A nanobody against a bacterial cupin domain

The target is a bacterial protein annotated as containing a quercetin 2,3-dioxygenase C-terminal cupin domain, and the sequence here may be just one domain of it. The site combines stretches of beta strand with neighbouring loops and offers both charged and nonpolar side chains.

Target sequence: MVPDREGIAPRYEQKTFPDADKRGRLRLVGSSDGRDGSVVIHQDVELFAAILNAGEQVTLPLSTGRKAWLQVVRGTVAMNGQELDVGDGAAIEGEPTLTATAKVDGTEILVFDLP

Starting nanobody, a VHH of 126 residues: QVQLQESGGGLVQAGGSLRLSCAASERSRRSYPMGWFRQGPGKEREFAAAIIWFNGKTYYADSVKGRFTISRDNDKNTVYLQMNSLKPDDTAVYYCAAAPGYTVTNLSRESLYDYWGQGTQVTVSS

Predicted starting complex, target first:
């Protein structure tokens, strides 16, 4: 994990979000305004986390002009048709949605919604 | 925080129709998937219908398929449940719920929904 500053990743890793909250869905865990119980991030960024079993799928709509980054923490995911393994990350720009389908049980991903 | 308010419940005779509405007090930058659950007398709360806001895809419990239609109004941040051909077994408190998780699988799972309305009573007399 390589935040551009020490503040973003360490604050999320303070474990305000049990695994059950992230299971089967993209859980908002960080945002600029703290909505939905997310950690306040002092940047125009939204951070989502998911723990997915094989075949489970999540879809994040992307507003016009925004980009996304998906980071695989554990397991294997197909993101918009591109297979990604643990440690991989990929960017999406200029598409209306990010769609991620877990290939193995216990797949964990982070998704950043960026300006 | 999202607050949900149901309306449109009431007493109706079997075979009749009602339309429930669920207004959300806030909208995030992205609209959440929305669902309807119901709890009949002496029963556990059960899934009835859900809609994924951004693409309009709908899901229904088998017990209501063909009789209930979930829909959305993109301008009003409101979800509707049109209930037709009502039966006494449809008598329940109906709850609107929102799922801030953007999932497209398993939308019938109650645990995906973090925000709940207070419920509206629907009573179907024979």
């Amino acid at each position: 994990m390589v935040p551009d500053r020490e503040g973003i990743a360490p604050r999320y890793e303070q474990k305000t979000f049990p695994d059950a909250d992230k299971r089967g869905r993209l859980r908002l865990v960080g945002s600029s305004d703290g909505r939905d119980g997310s950690v306040v991030i002092h940047q125009d960024v939204e951070l989502f986390a998911a723990i997915l079993n094989a075949g489970e799928q999540v879809t994040l709509p992307l507003s016009t002009g925004r980009k996304a980054w998906l980071q695989v923490v554990r397991g294997t995911v197909a993101m918009n048709g591109q297979e990604l393994d643990v440690g991989d990350g990929a960017a999406i720009e200029g598409e209306p949605t990010l769609t991620a389908t877990a290939k193995v049980d216990g797949t964990e991903i982070l998704v950043f919604d960026l300006p | 925080q999202v607050q949900l308010q149901e309306s449109g419940g009431g007493l109706v005779q079997a075979g009749g129709s009602l339309r429930l509405s669920c207004a959300a007090s806030e909208r995030s930058r992205r609209s959440y998937p929305m669902g309807w659950f119901r709890q009949g007398p002496g029963k556990e709360r059960e899934f009835a219908a859900a809609i994924i806001w951004f693409n309009g895809k709908t899901y229904y419990a088998d017990s209501v398929k063909g009789r209930f239609t979930i829909s959305r109004d993109n301008d009003k941040n409101t979800v509707y449940l049109q209930m037709n051909s009502l039966k006494p077994d449809d008598t329940a408190v109906y709850y609107c719920a929102a799922a801030p998780g953007y999932t497209v699988t398993n939308l019938s799972r109650e645990s995906l929904y973090d925000y709940w309305g207070q419920g509206t009573q629907v009573t179907v007399s024979s």

Numbering runs sequentially along each chain and follows no antibody scheme. All structures and changes in binding here are predictions, not measurements. Each variant is compared with the working design, the best so far, which at first is the starting nanobody.

1. What happens if we replace Ser28 with Asp in CDR1 and Tyr102 with Gln in CDR3? Predicted affinity falls sharply. Ser28 has no lasting contact, whereas Tyr102 lies against the target's Phe48, Leu60 and Pro61 and makes a backbone hydrogen bond with its Thr59. The variant cannot be placed reliably on the target. Losing the ring is a plausible cause, but the replacements come together.

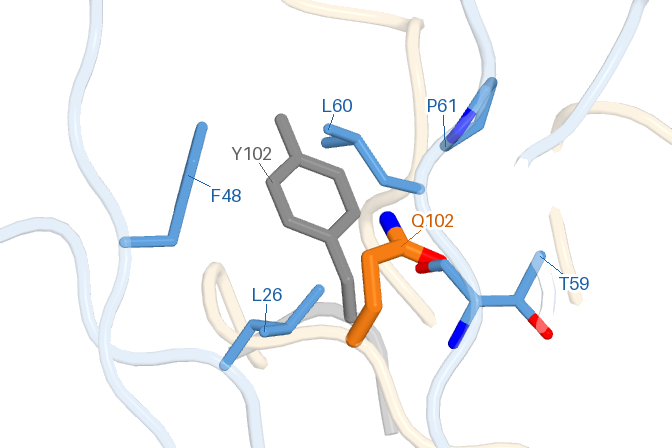
Tyr102 to Gln near the target's Phe48, Leu60 and Pro61, with the old side chain gray, the new one orange and target residues blue. Only one of the repeated predictions is pictured each time, with dashes for its possible hydrogen bonds; only those that persist from model to model count as bonds in the text.

2. How does Leu112 to Glu in CDR3 fare? It is predicted to be very harmful. Leu112 rests against the target's Arg25 and hydrogen-bonds to it through the backbone. An acid might seem a natural partner for arginine, yet no dependable binding geometry emerges. Nonpolar contact probably serves better here than charge.

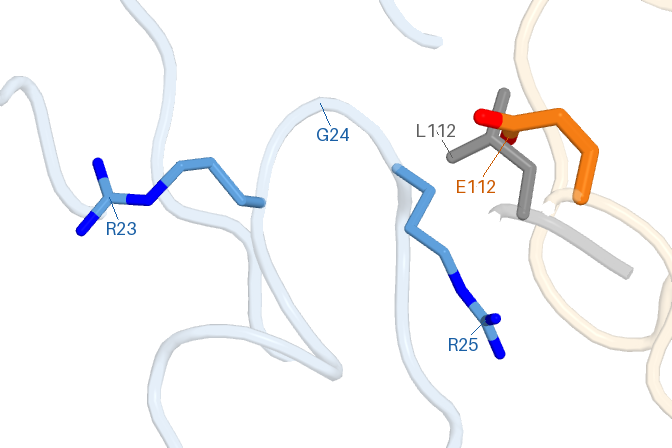
Leu112 to Glu beside the target's Arg23, Gly24 and Arg25.

3. What about Tyr102 to Ser on its own? We expect a much weaker binder, and its position on the target is uncertain. Serine keeps a hydroxyl but is too small to cover the target's Phe48, Leu60 and Pro61. Like the glutamine variant, it suggests that this greasy patch needs a large, mostly nonpolar partner.

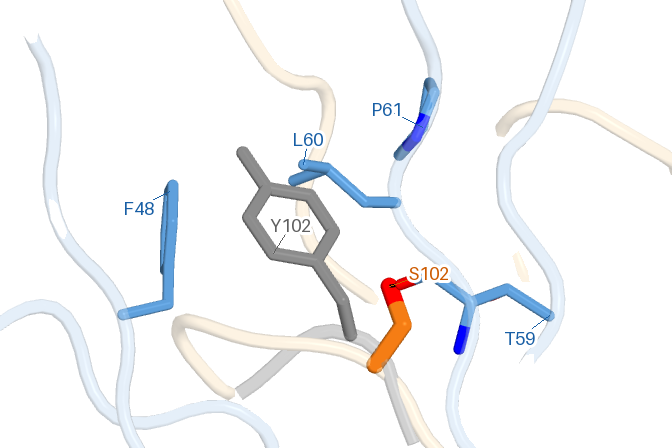
Tyr102 to Ser near the target's Phe48, Thr59, Leu60 and Pro61.

4. Suppose CDR1 takes both Arg30 to Asn and Tyr32 to Lys? Predicted binding is greatly reduced. Arg30 forms salt bridges with the target's Glu46 and Asp113 and leans on its Leu60 and Pro61, while Tyr32 hydrogen-bonds to its Asp36. Asparagine cannot form salt bridges and lysine has no ring, but without a trustworthy complex we cannot divide the blame.

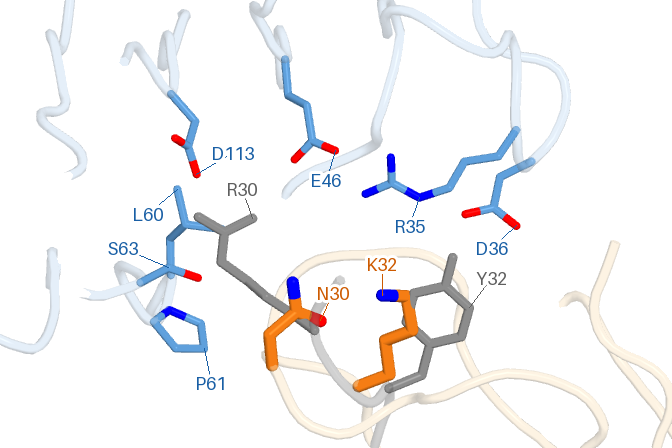
Arg30 to Asn and Tyr32 to Lys, laid onto the earlier design's pose near the target's Asp36, Glu46 and Asp113.

5. What does Gly101 to Glu do in CDR3? Predicted affinity drops steeply, and no convincing arrangement is found. Gly101 makes a backbone hydrogen bond with the target's Leu26. So close an approach may leave no room for a side chain, or may require a backbone shape that glycine adopts most easily.

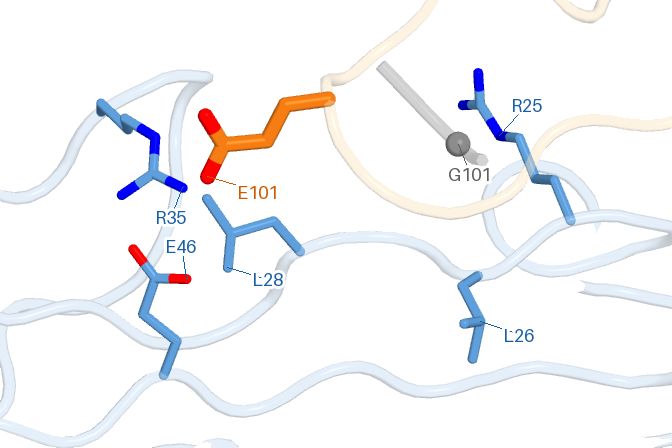
Gly101 to Glu, laid onto the earlier design's pose near the target's Arg25, Leu26 and Leu28.

6. And in CDR2, Phe54 to Lys? This is predicted to be strongly harmful. The phenyl ring sits against the target's Thr59 and Pro61, while the lysine variant has no well-defined placement. A flexible, charged chain is presumably a poor substitute on that uncharged surface.

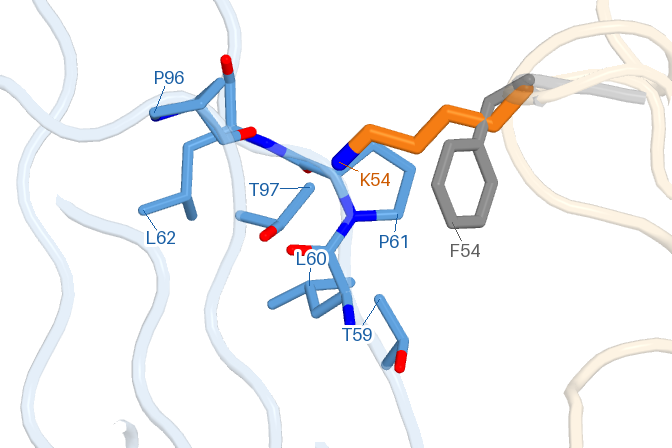
Phe54 to Lys, laid onto the earlier design's pose near the target's Thr59, Pro61 and Thr97.

7. What comes of Arg30 to Lys together with Tyr32 to His? The variant is expected to be a weaker binder. Lysine keeps the charge that faces the target's Glu46 and Asp113, and histidine offers its Asp36 a polar ring, yet the docking is unreliable. Similar chemistry apparently does not suffice for at least one of these positions.

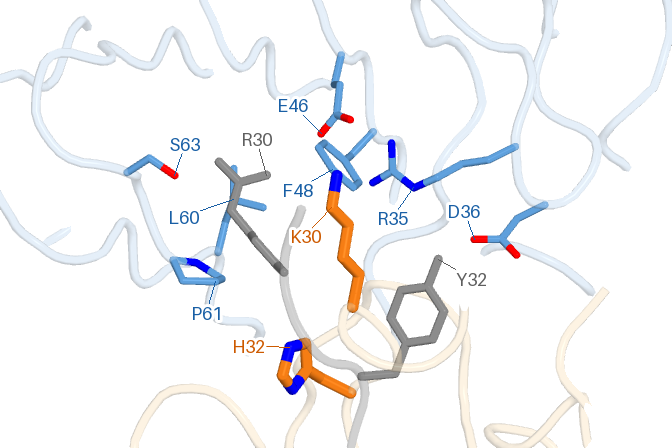
Arg30 to Lys and Tyr32 to His near the target's Asp36, Glu46 and Leu60.

8. Where does Ala99 to Leu in CDR3 take us? Predicted affinity rises greatly. Alanine makes no lasting contact, but leucine reaches the target's Arg25, probably covering the nonpolar part of that long side chain. The interface also shifts: the binder's Val104 meets the target's Thr59, and its Asn106 bonds to the target's Gly24 backbone. The binder's Arg30 loses its salt bridges, along with an unfavorable closeness to the target's Arg35. Leu99 enters the working design.

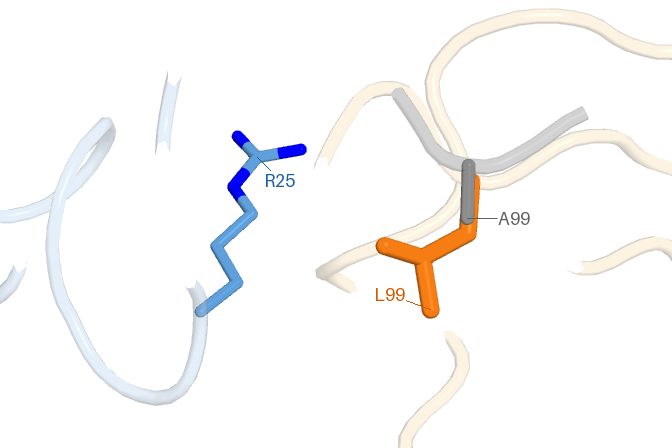
Ala99 to Leu beside the target's Arg25.

9. What follows from Tyr115 to Phe in CDR3? Predicted binding is essentially unchanged. Tyr115 hydrogen-bonds to the target's Asp36 in the starting nanobody, but in the working design it has no steady partner, and neither does phenylalanine. The hydroxyl seems dispensable now. The working design keeps tyrosine.

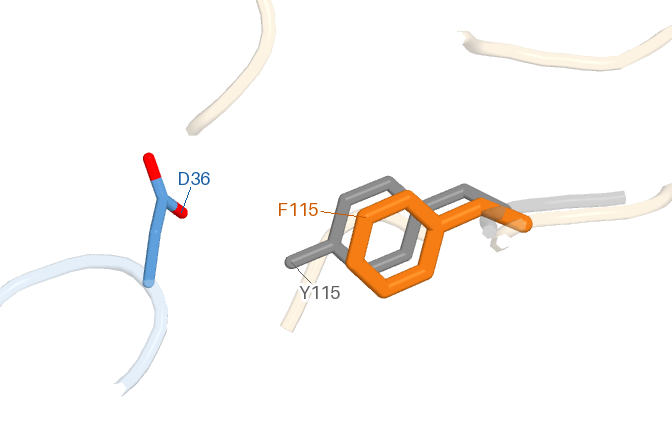
Tyr115 to Phe near the target's Asp36.

10. Next door, what about Asp114 to Gln? Predicted affinity falls. Aspartate forms a salt bridge with the target's Arg25, which neutral glutamine only brushes. The binder's Arg30 regains its bridge to the target's Glu46, but that apparently does not compensate. Negative charge seems useful at this particular spot beside Arg25.

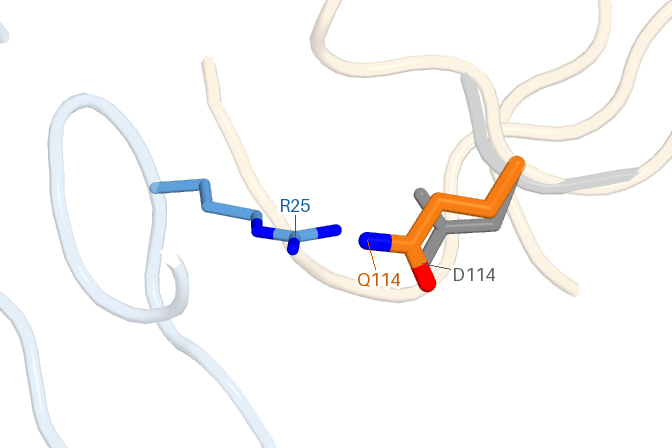
Asp114 to Gln beside the target's Arg25.

11. What if Leu99 becomes Pro? We expect a far weaker binder, with no credible fit to the target. Proline lacks leucine's reach toward the target's Arg25, as alanine does, and it also constrains the backbone and removes an amide hydrogen. It may therefore distort the base of CDR3.

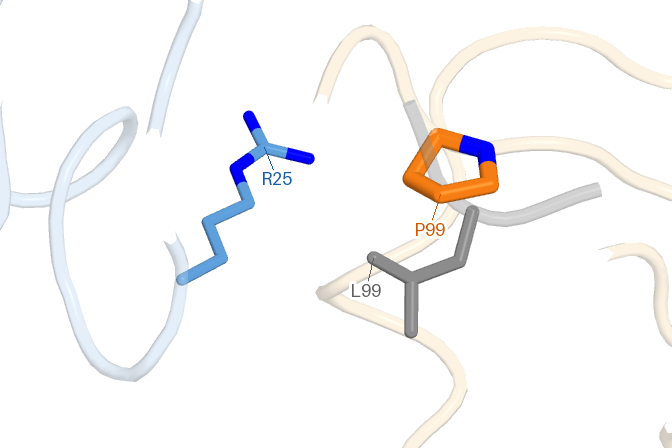
Leu99 to Pro beside the target's Arg25.

12. How does Gly101 to Leu turn out? Predicted binding is severely reduced, and the complex is poorly defined. In the working design, Gly101 only grazes the target's Arg25 and Leu26. Since both an acidic and a nonpolar replacement fare badly, space or backbone shape is a likelier explanation than charge.

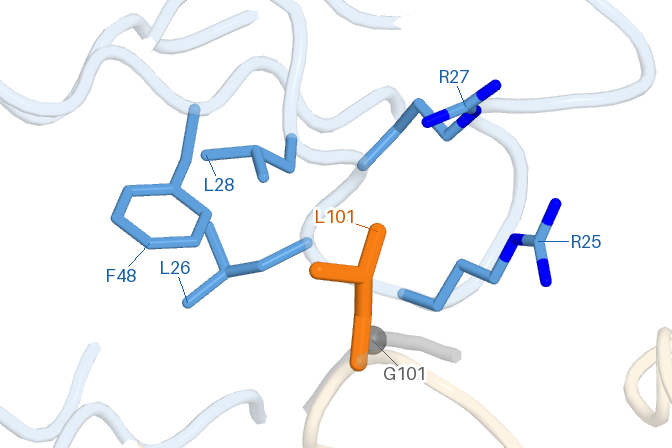
Gly101 to Leu near the target's Arg25, Leu26, Leu28 and Phe48.

13. What is the effect of Arg109 to Tyr in CDR3? The replacement is predicted to be very harmful. Arginine forms a salt bridge with the target's Glu56, whereas tyrosine finds no stable partner. The binder's Val104 also loses touch with the target's Thr59, so the charge pair may help hold this stretch of loop in place.

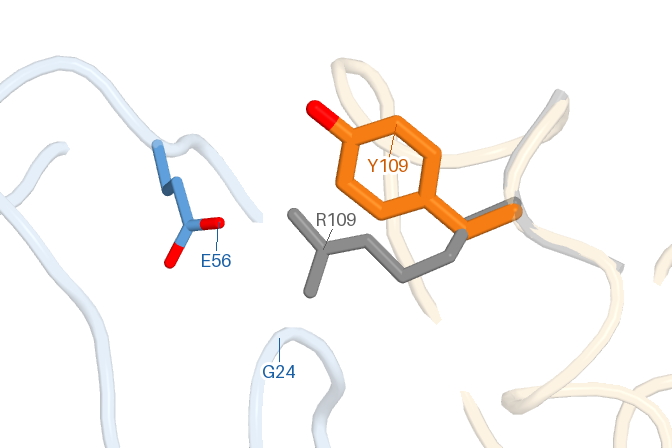
Arg109 to Tyr near the target's Gly24 and Glu56.

14. And Val104 to Asn, in the same loop? It is predicted to be helpful. Valine makes a backbone hydrogen bond with the target's Gln57 and lies along its Gln57, Val58 and Thr59. Asparagine keeps the backbone bond and much of the close fit, while adding hydrogen bonds to Gln57 and Thr59. An amide appears to suit these polar strand residues. Asn104 is carried forward.

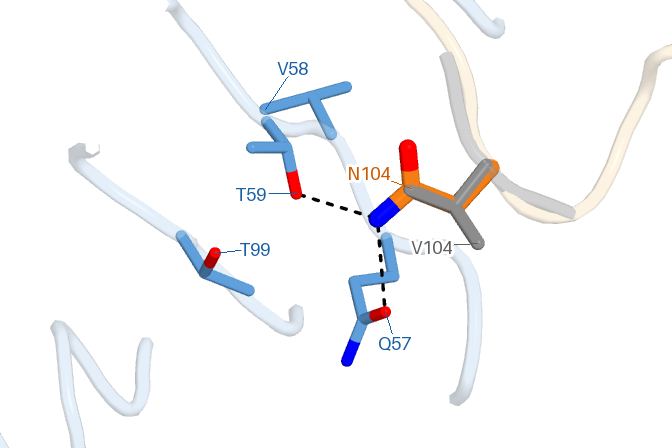
Val104 to Asn beside the target's Gln57, Val58 and Thr59.

15. Back in CDR1, what does Arg29 to Gln do? It is predicted to be harmless, though no gain. Arginine bridges to the target's Glu46 but also sits near its positive Arg35, and glutamine has no lasting contact at all. Losing an attraction and a repulsion together may roughly cancel. Arg29 stays.

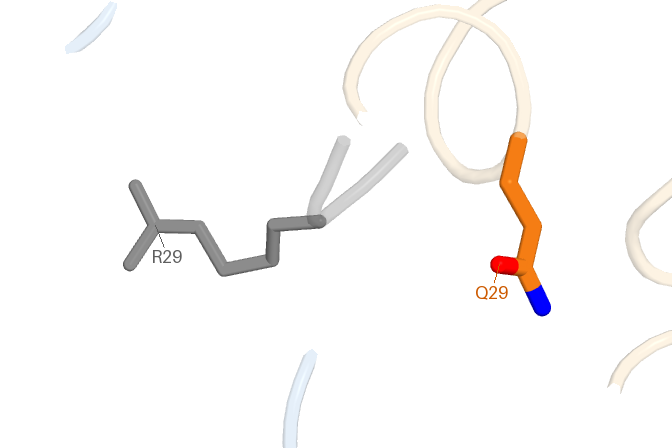
Arg29 to Gln, with the old binder laid onto the new pose and no target residue close enough to draw.

16. Suppose we combine Met34 to Ile, by CDR1, with Pro100 to Gly in CDR3? Predicted binding is improved. Neither residue at position 34 holds a contact with the target, and glycine keeps proline's backbone hydrogen bond to the target's Arg25. Elsewhere, the binder's Arg29 and Arg30 gain contacts with the target's Ser63 and Leu60 respectively, while its Tyr102 leaves the target's Phe48 and its Thr103 leaves Arg25. The loops may settle differently, but the contacts do not explain the gain, and neither replacement can take sole credit. Both join the working design.

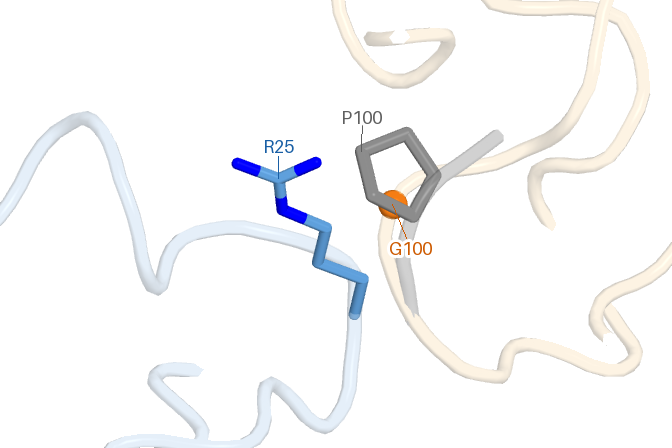
Pro100 to Gly beside the target's Arg25.

17. What happens with Arg29 to Asn plus Asn104 to Pro? Predicted affinity falls a long way, and no reliable complex forms in the model. Arg29 now bridges to the target's Glu46 and Asp113, which asparagine cannot do. Proline has neither a backbone amide hydrogen nor a polar side chain to offer the target's Gln57 and Thr59. The earlier tolerance of Gln29 casts suspicion on proline, though this pair cannot prove it.

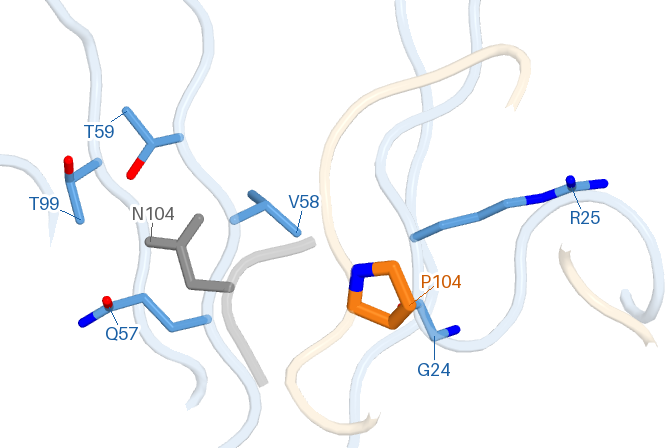
Asn104 to Pro, laid onto the earlier design's pose near the target's Gln57, Val58 and Thr59.

18. What do Phe54 to Tyr and Leu112 to Tyr do together? The variant is expected to be a weaker binder. Tyr54 keeps phenylalanine's contacts with the target's Thr59, Pro61 and Thr97, and Tyr112 retains the hold on its Arg25 while reaching its Gly24. Despite some other new contacts, the binder's Arg109 loses its salt bridge with the target's Glu56, and its Arg29 loses the bond to Ser63. Those losses may explain the result, but cannot be traced to either replacement.

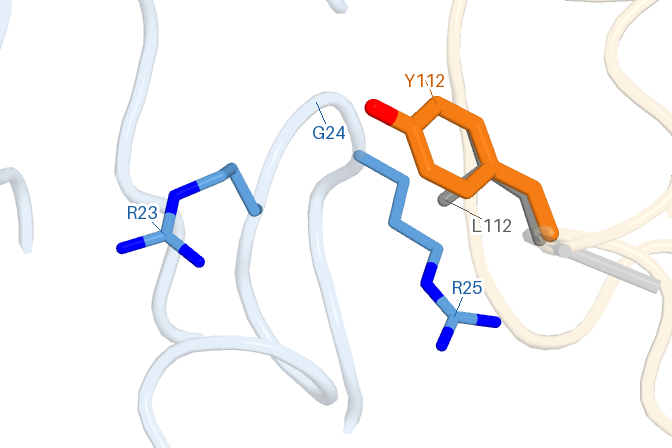
Leu112 to Tyr beside the target's Arg23, Gly24 and Arg25.

The best design overall is variant 16, carrying Met34 to Ile, Ala99 to Leu, Pro100 to Gly and Val104 to Asn. Its interface is modelled with confidence, and it is expected to be a much stronger binder than the starting nanobody.

Final sequence: QVQLQESGGGLVQAGGSLRLSCAASERSRRSYPIGWFRQGPGKEREFAAAIIWFNGKTYYADSVKGRFTISRDNDKNTVYLQMNSLKPDDTAVYYCAALGGYTNTNLSRESLYDYWGQGTQVTVSS

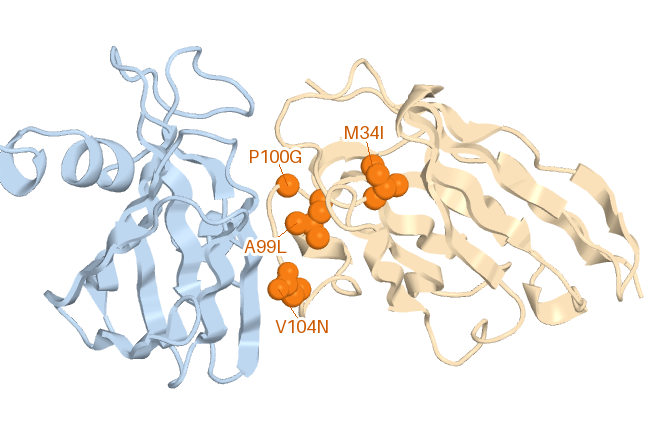
The whole final complex, with the target pale blue, the binder pale orange and side chains that differ from the start as orange spheres.

What, then, does this target want from a binder? The predictions favor surrounding its Arg25 with leucines at binder positions 99 and 112 and an acid at 114. Along its strand from Glu56 to Thr59, they favor Arg109 for a salt bridge and Asn104 for backbone and side-chain hydrogen bonds. Around its Leu60 and Pro61, they favor the binder's aromatic Tyr102 and Phe54, with glycine kept at 101. The binder's Arg30 and Tyr32, facing the target's Glu46, Asp113 and Asp36, are worth retaining, and Ile34 and Gly100 are favored, though each pair is tested only jointly. Binder positions 29 and 115 look more forgiving.

The predictions argue against a side chain at binder position 101, small or charged substitutes for the rings at 102 and 54, neutralizing 109 or 114, and proline at 99 and probably 104. They also warn against adding an acid simply because an arginine is near: beside the target's Arg25, charge is favored at 114 and disfavored at 112.